User: My target is a YopX family protein from Fusobacterium, possibly a single domain of it, and my binder is a nanobody.

Target sequence: MKNPNLRFWDKTNKKMVKIEDLPAITLPEIFKNYKIMCSTGFKDKNNNEIFEGDILEIEIENTGRKRKLLCRIGKFKKKIIAIDKKRHTAEINGFYFLSDTFDTLLPTIKNKISDTEKMVVLGNMYETTELMVW

Starting nanobody: QGQLVESGGGLVQPGGSLRLSCADAGDSDNAYPLAWYRQAPGKERELVARITVFSGEAYADFVKGRFTISRDNAKSTLYLQMNSLKPEDTAMYYCARYDYSAGDYGYWGQGTRVTVSA

Predicted starting complex, target first:
């Protein structure tokens, strides 16, 4: 059995739980009382699985500069300039990473190695709320 | 869907203070950039202050340390503390929430009026 990797934030008890630890309740009750987060299917530098709501760090081009990122899943638009020099907007639905500069980052895969392998999971927006402040 | 609702505007003397509030500025995830904009009569809407997903703050040059943006994630409320108000701060003030599916600020309130006059 391949499980879809999910994690659950218990809004009432303020703790992260696994699917096997959920009470026997209806699906509407789960949506009411928990925040459900999907796995991206990718791992960070330390082989930790990356989930929606994770807060990550990436080093920019060996400059010593580091960027904090928030993992999101959903729709977003990215403005691009095509070869014809016209402005276009691409709508993307998937995993993306937010920075504190409004940039959206998409992980690339080169030679079967994801950019997420350059990232380090620091925590998540529910358990480590201090990380949601610079 | 959530509707942004500004409050706290009013008439104030030069040098005075106001605190603007924006209800429903975020949801329980609190992961959206937020901003205050203003529009004076006959002028284009202009950014006043913004706060990023990691609570980084940026201000327009005309603010010069007089205003402070903040957010209360537990209350889903955005604030603008306005001190040392000047007549040129007279405008309609709007709360905005960034919409990543639109690639721009996509949720706006109806505004709250600030009038600074003797």
């Amino acid at each position: 059995m391949k499980n879809p990797n999910l994690r659950f934030w218990d809004k009432t008890n303020k703790k992260m739980v696994k699917i096997e630890d959920l009470p026997a309740i209806t699906l509407p009750e789960i949506f009411k009382n928990y925040k459900i987060m999907c796995s991206t299917g990718f791992k960070d530098k330390n082989n930790n699985e990356i989930f929606e709501g994770d807060i990550l760090e990436i080093e920019i081009e060996n400059t010593g500069r580091k960027r904090k990122l928030l993992c999101r899943i959903g729709k977003f638009k990215k403005k691009i300039i095509a070869i014809d020099k016209k402005r276009h907007t691409a709508e993307i639905n998937g995993f993306y990473f937010l920075s504190d500069t409004f940039d959206t980052l998409l992980p690339t895969i080169k030679n079967k190695i994801s950019d997420t392998e350059k990232m380090v999971v620091l925590g998540n927006m529910y358990e480590t709320t201090e990380l949601m402040v610079w | 869907q959530g509707q942004l609702v500004e409050s706290g505007g009013g008439l104030v003397q030069p040098g005075g203070s106001l605190r603007l509030s924006c209800a429903d500025a975020g949801d329980s995830d609190n992961a959206y950039p937020l901003a205050w904009y203003r529009q004076a009569p006959g002028k284009e809407r202009e950014l006043v202050a913004r706060i990023t997903v990691f609570s980084g703050e940026a201000y327009a040059d005309f603010v010069k340390g007089r205003f402070t943006i903040s957010r209360d994630n537990a209350k889903s409320t955005l604030y603008l503390q306005m001190n040392s108000l000047k007549p040129e701060d007279t405008a309609m003030y709007y709360c905005a929430r960034y919409d990543y599916s639109a690639g721009d600020y996509g949720y706006w309130g109806q505004g709250t009026r600030v009038t600074v006059s003797a």

What is the site like?

Model: Structures and binding effects here are all computed, not measured. Numbering runs sequentially along each chain, with no antibody scheme.

The site spans target strands and loops, mixing hydrophobic residues such as L70, F102 and M132 with charged ones such as K68, R72 and D100. The nanobody's CDR1 lies by target R72 and M125, CDR2 by target K68 to L70, D100 and F102, and CDR3 by target K75 to K77.

User: The starting nanobody is the current lead. Its CDR2 residue F54 rests against target I55, K68, L69, L70, S99, D100 and M132, with a backbone hydrogen bond to W134. How would affinity compare with F54D alone?

Model: Predicted affinity is lower, so F54 stays. The variant has no reliable pose, but a small, charged aspartate probably cannot replace a ring among hydrophobic neighbours.

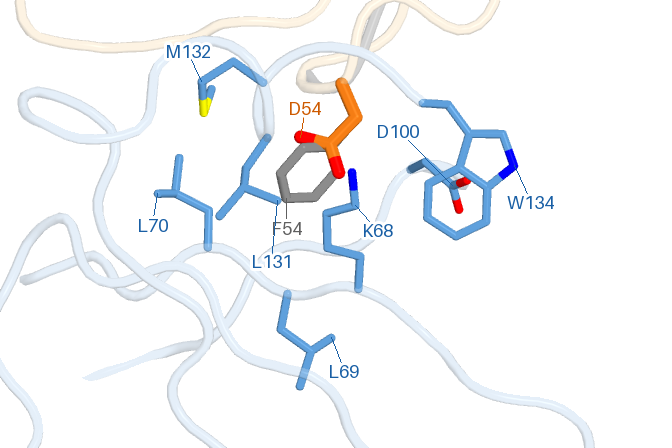
F54D laid onto the earlier pose, with the old side chain gray, the new one orange, and target residues including L70 and M132 blue. Each close-up shows one of several predicted models, with close polar atoms joined by dashes; the text follows the consensus of the predictions, so the two can differ.

User: T52 in CDR2 contacts target D100 and F102. Would you expect T52S to help engagement?

Model: No, it is predicted to hinder it. The pose is uncertain. Serine keeps the hydroxyl but lacks the methyl, which suggests threonine's branched shape matters.

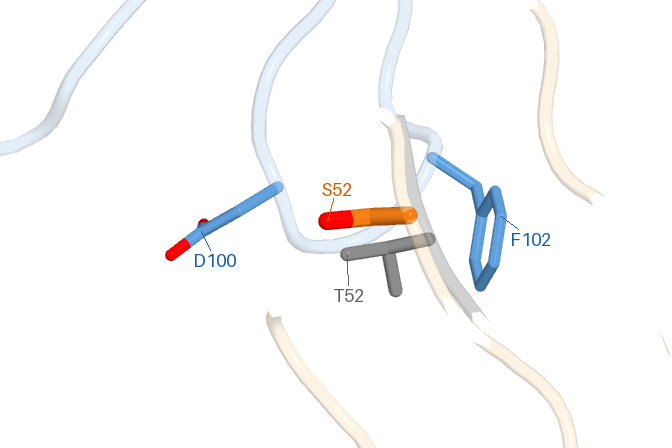
T52S with target D100 and F102.

User: S101 in CDR3 leans on target K75. Does S101A improve, impair or maintain binding?

Model: It improves predicted binding and enters the current lead. Alanine keeps the contact and may suit the lysine's hydrocarbon stem better than a hydroxyl does.

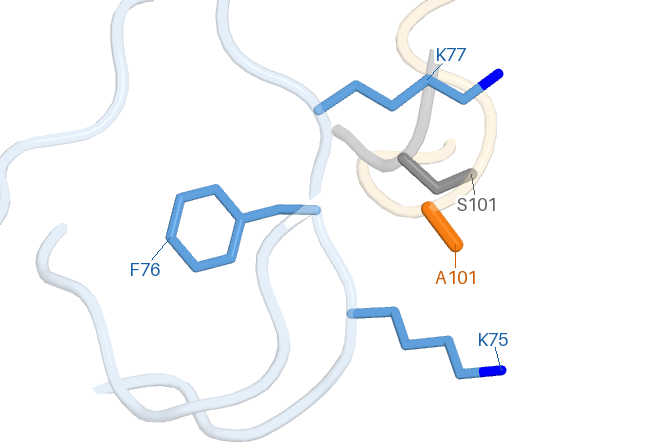
S101A with target K75, F76 and K77.

User: In CDR1, Y32 and the backbone of A31 hydrogen-bond to target R72, while E57 in CDR2 has no consistent contact. What does A31V+Y32D+E57T do?

Model: It enhances modelled binding, and all three carry forward. V31 meets target M125 and M132, D32 forms a salt bridge with target R72, and T57 remains free. Binder D29 gains a hydrogen bond to target Y126. Both packing and charge pairing could contribute, but this trial cannot separate them.

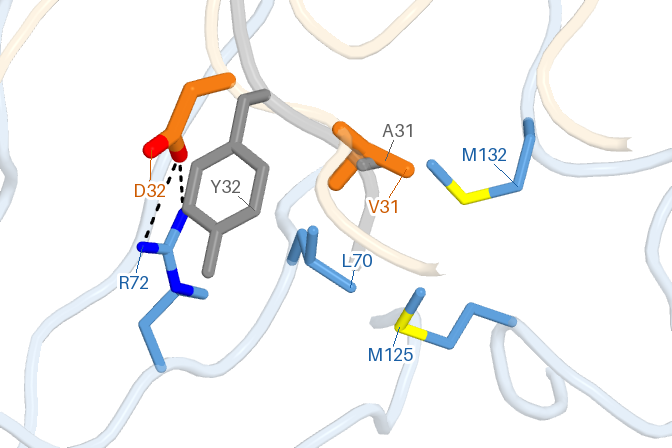
A31V+Y32D with target L70, R72, M125 and M132.

User: D32 holds that salt bridge, while CDR2's V53 and S55 only graze the target around M132. What happens with D32L+V53L+S55I?

Model: Predicted binding weakens. The pose shifts: L53 reaches target L70, M132 and the V133 backbone, and I55 meets target D100. The salt bridge and binder D29's hydrogen bond disappear, perhaps outweighing the added packing.

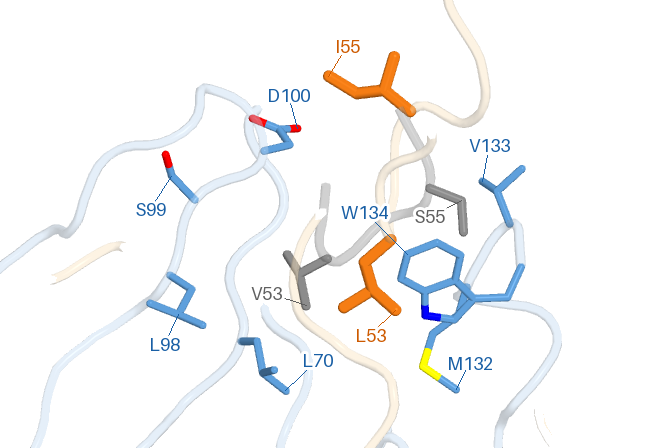
V53L+S55I with target L70, D100, M132 and V133.

User: Binder F54 still spans its broad patch around target L70. Up, down or flat: binding after F54I?

Model: Down, by prediction. Isoleucine keeps target K68, L69 and L70 but loses I55, S99, D100, M132 and the backbone bond to W134. Hydrophobicity seems insufficient without the ring's reach.

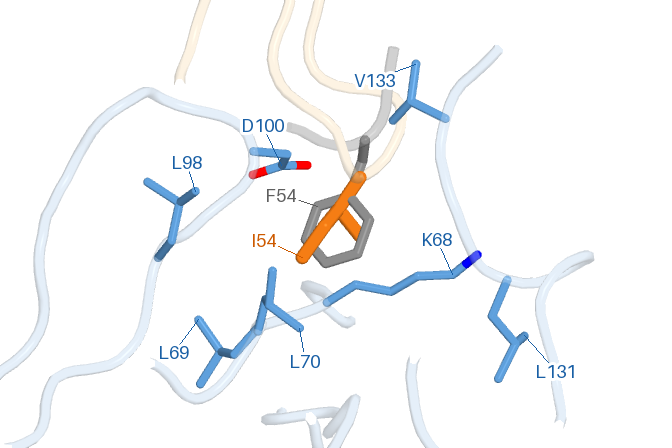
F54I with target K68, L69, L70 and D100.

User: A58 in CDR2 has no regular target partner. Imagine the current lead with just A58E. How would affinity compare?

Model: Computed affinity is higher, making this the current lead. E58 lies against target F102, possibly because its longer side chain can reach the ring. Binder V31 also gains target L70, and binder N73 hydrogen-bonds to the backbone of target M132.

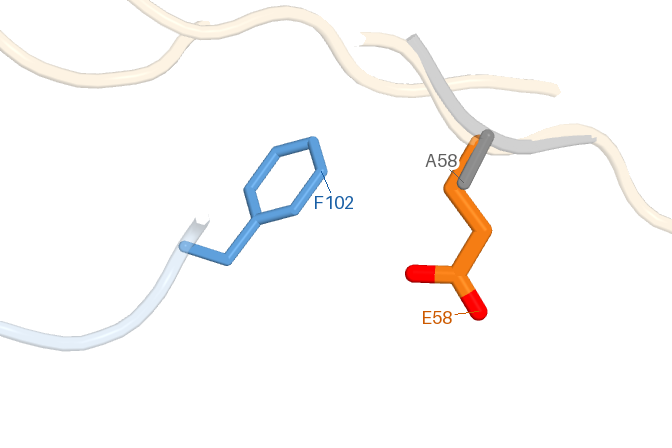
A58E with target F102, the old binder laid onto the new pose.

User: V31 contacts target L70 and R72. G56 in CDR2 brushes target D100 and F102, and A102 in CDR3 skims target K77. Would V31Y+G56I+A102I help engagement?

Model: No, it is expected to hinder it. Y31 moves to target M125 and M132, I56 meets target W134, and I102 stays peripheral. Binder T52 loses target D100, and binder N73 loses its hydrogen bond, so the extra bulk may unsettle neighbouring contacts.

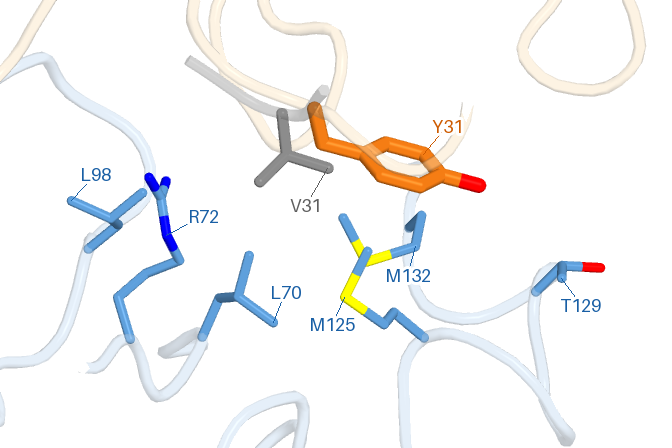
V31Y with target L70, R72, M125 and M132.

User: In CDR1, D29 touches target M125 and P33 touches target F102. F54 covers target K68 to L70, S99 and D100. What is your estimate for D29N+P33I+F54R?

Model: Predicted binding is severely impaired, and no dependable pose emerges. Losing the ring is a plausible cause, given the earlier trials, though losing the rigid proline or the aspartate may contribute.

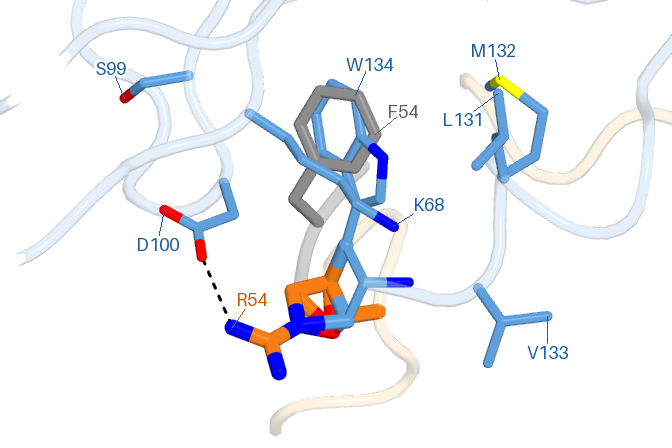
F54R with target K68, D100, M132 and W134.

User: R50 in CDR2 rests on target F102, and binder F54 covers the same patch as before. Explain what R50M+F54D does.

Model: It greatly impairs modelled binding, leaving no trustworthy pose. F54D is unfavourable alone in the starting design and probably hurts here too. The share of R50M is unknown.

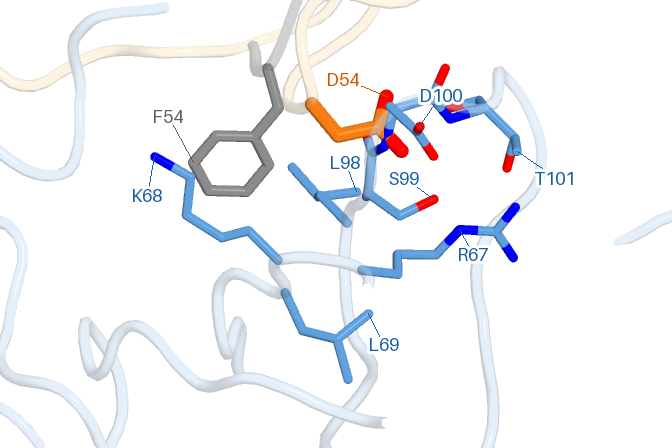
F54D laid onto the earlier pose, with target K68, L69, S99 and D100.

User: Binder S55 now touches target W134, and binder A102 hardly reaches target K77. What happens if we go with S55M+A102Q?

Model: Predicted binding is roughly unchanged, so the current lead stands. Both replacements keep the same contacts, suggesting there is room for longer side chains but little reward.

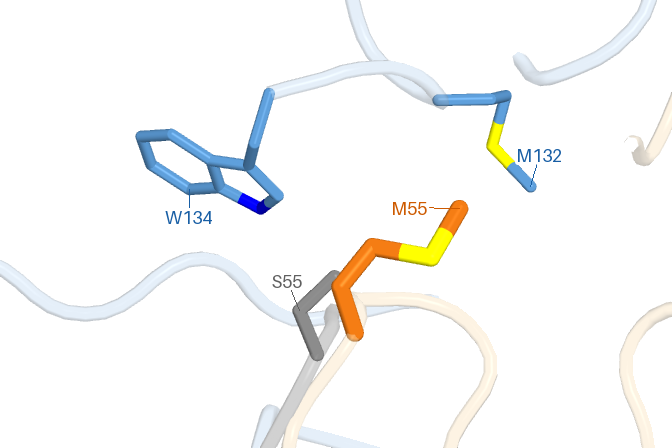
S55M with target M132 and W134.

User: D104 in CDR3 makes no lasting target contact. Up, down or flat after D104E?

Model: Flat in the prediction, so D104 stays. Glutamate also finds no partner, and keeping the charge presumably disturbs little.

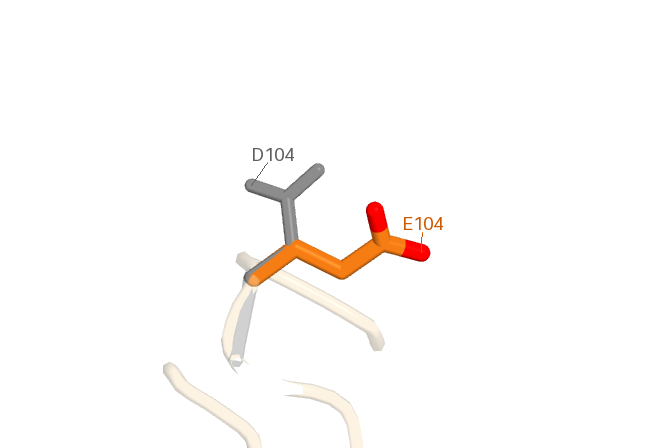
D104E, with no target residue close enough to draw.

User: In CDR2, I51 grazes target F102, F54 occupies its usual patch, and S55 touches target W134. How would affinity compare with I51L+F54L+S55R?

Model: Predicted affinity is lower. L51 and L54 keep their predecessors' partners, R55 moves to target V133, and binder T52 loses target T101. Leucine may fill the patch less well than a ring, but no substitution is isolated here.

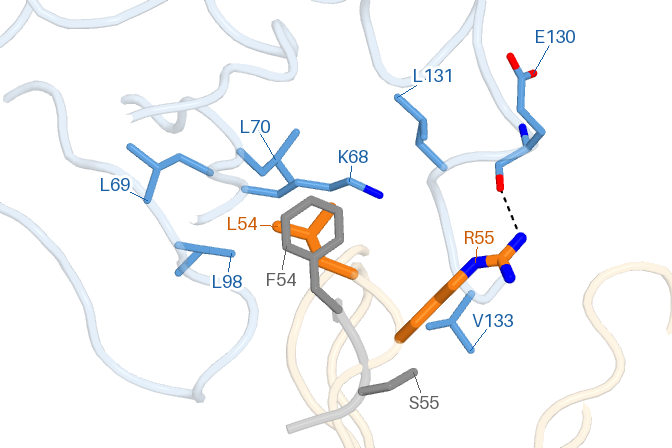
F54L+S55R with target K68, L69, L70 and V133.

User: Binder D29 sits against target M125. Would you expect D29V to help?

Model: No, modelled engagement seems unaffected, and D29 stays. Valine keeps that contact, so the charge appears dispensable here.

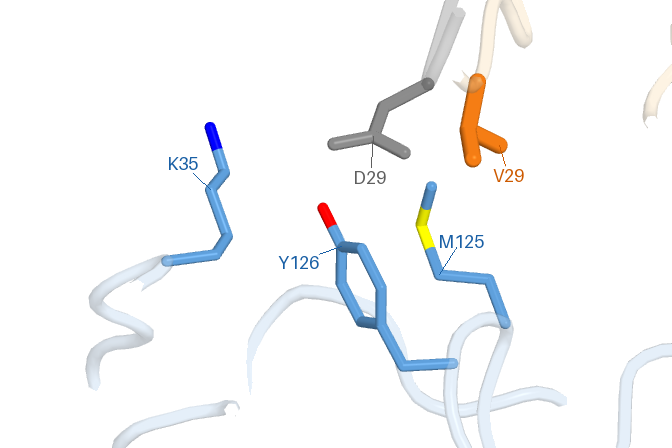
D29V with target K35, M125 and Y126.

User: In CDR1, D32 forms its salt bridge with target R72, and L34 has no stable target contact. Does D32N+L34M improve, impair or maintain binding?

Model: It improves predicted binding, and both join the current lead. N32 hydrogen-bonds to target R72, while M34 stays off the interface. Binder I51 gains target W134, and binder F54 gains target I55 and a backbone bond to V133. The loops may settle differently, though neither substitution can take sole credit.

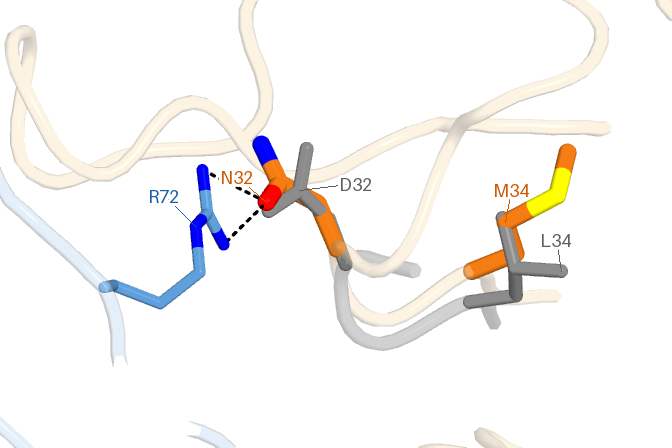
D32N+L34M with target R72.

User: Binder T57 lightly touches target F102. What does T57M do?

Model: It leaves computed binding about the same, so T57 remains. Methionine only brushes target F102 and W134, probably too lightly to matter.

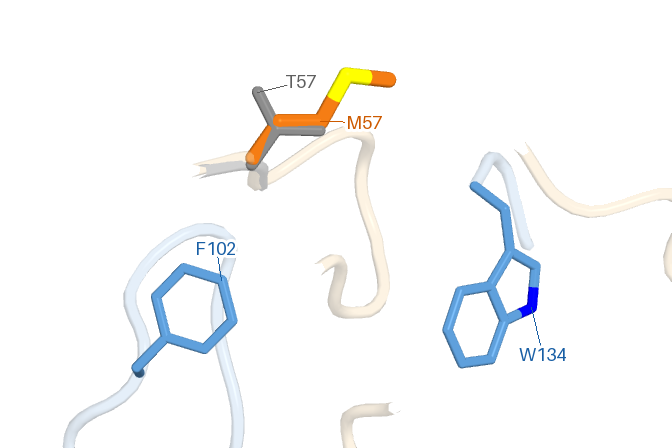
T57M with target F102 and W134.

User: Binder T52 contacts target D100 and F102, binder S55 hydrogen-bonds to the target backbone at V133 and W134, and G106 in CDR3 has no regular partner. What happens with T52G+S55G+G106A?

Model: Binding is predicted to weaken. G52 scarcely reaches its partners, and A106 finds none. Binder residues 53 to 55 form backbone hydrogen bonds to target D100, but binder V31 loses target L70 and R72, and binder I51 loses target W134. The glycines may sacrifice packing and loosen CDR2.

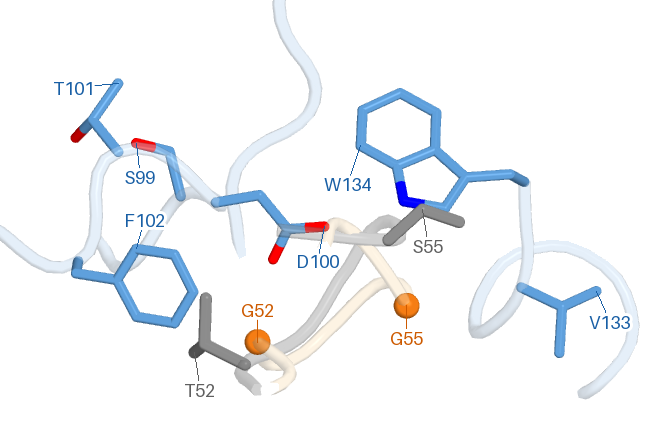
T52G+S55G with target D100, F102, V133 and W134.

User: With binder T52 still against target D100 and F102, is binding up, down or flat after T52N?

Model: Down, as modelled. N52 touches target T101 and F102 and hydrogen-bonds to the target backbone at D100 and T101. However, binder F54 and S55 lose their backbone bonds to target V133. As with serine, threonine's shape seems hard to replace.

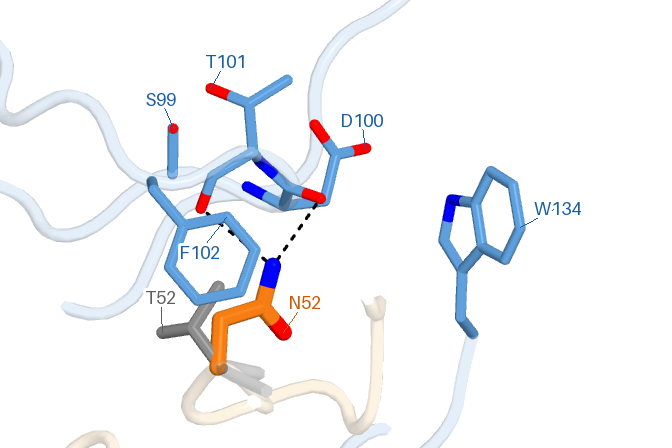
T52N with target D100, T101, F102 and W134.

User: Which design ranks best overall?

Model: The current lead, carrying A31V+Y32N+L34M+E57T+A58E+S101A, is predicted to bind far better than the start, with a confidently modelled interface.

Its sequence: QGQLVESGGGLVQPGGSLRLSCADAGDSDNVNPMAWYRQAPGKERELVARITVFSGTEYADFVKGRFTISRDNAKSTLYLQMNSLKPEDTAMYYCARYDYAAGDYGYWGQGTRVTVSA

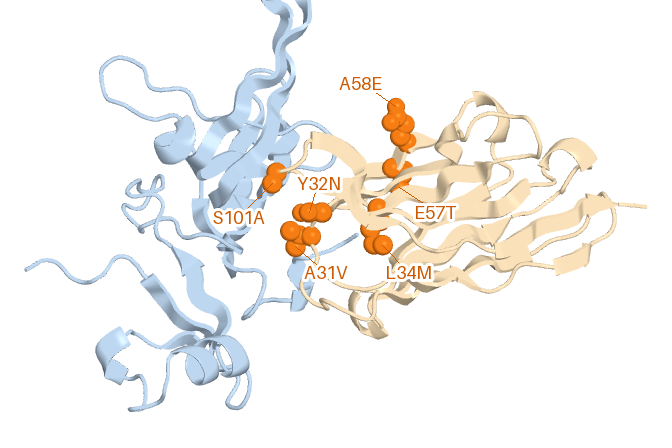
The final complex, with the target pale blue, the binder pale orange, and side chains that differ from the start as orange spheres.

User: What does this target want from a binder?

Model: The predictions favour an interface centred on CDR2, with aromatic F54 against target I55, K68 to L70, S99 and D100, and compact, branched T52 beside target D100 and F102. Binder P33, R50 and E58 also surround target F102, while the backbone at binder positions 54 and 55 pairs with target V133.

In CDR1, they favour a modest hydrophobic residue at 31 and a polar partner for target R72 at 32, alongside M34, although these are only assessed in combinations. In CDR3, small A101 suits target K75, and Y100, never varied, lies against target F76, L98 and T104.

The substitutions tried alone at binder positions 29, 57 and 104 change little. The predictions argue against replacing F54 or T52, and against combinations that strip CDR2 side chains or add bulk at the expense of existing contacts.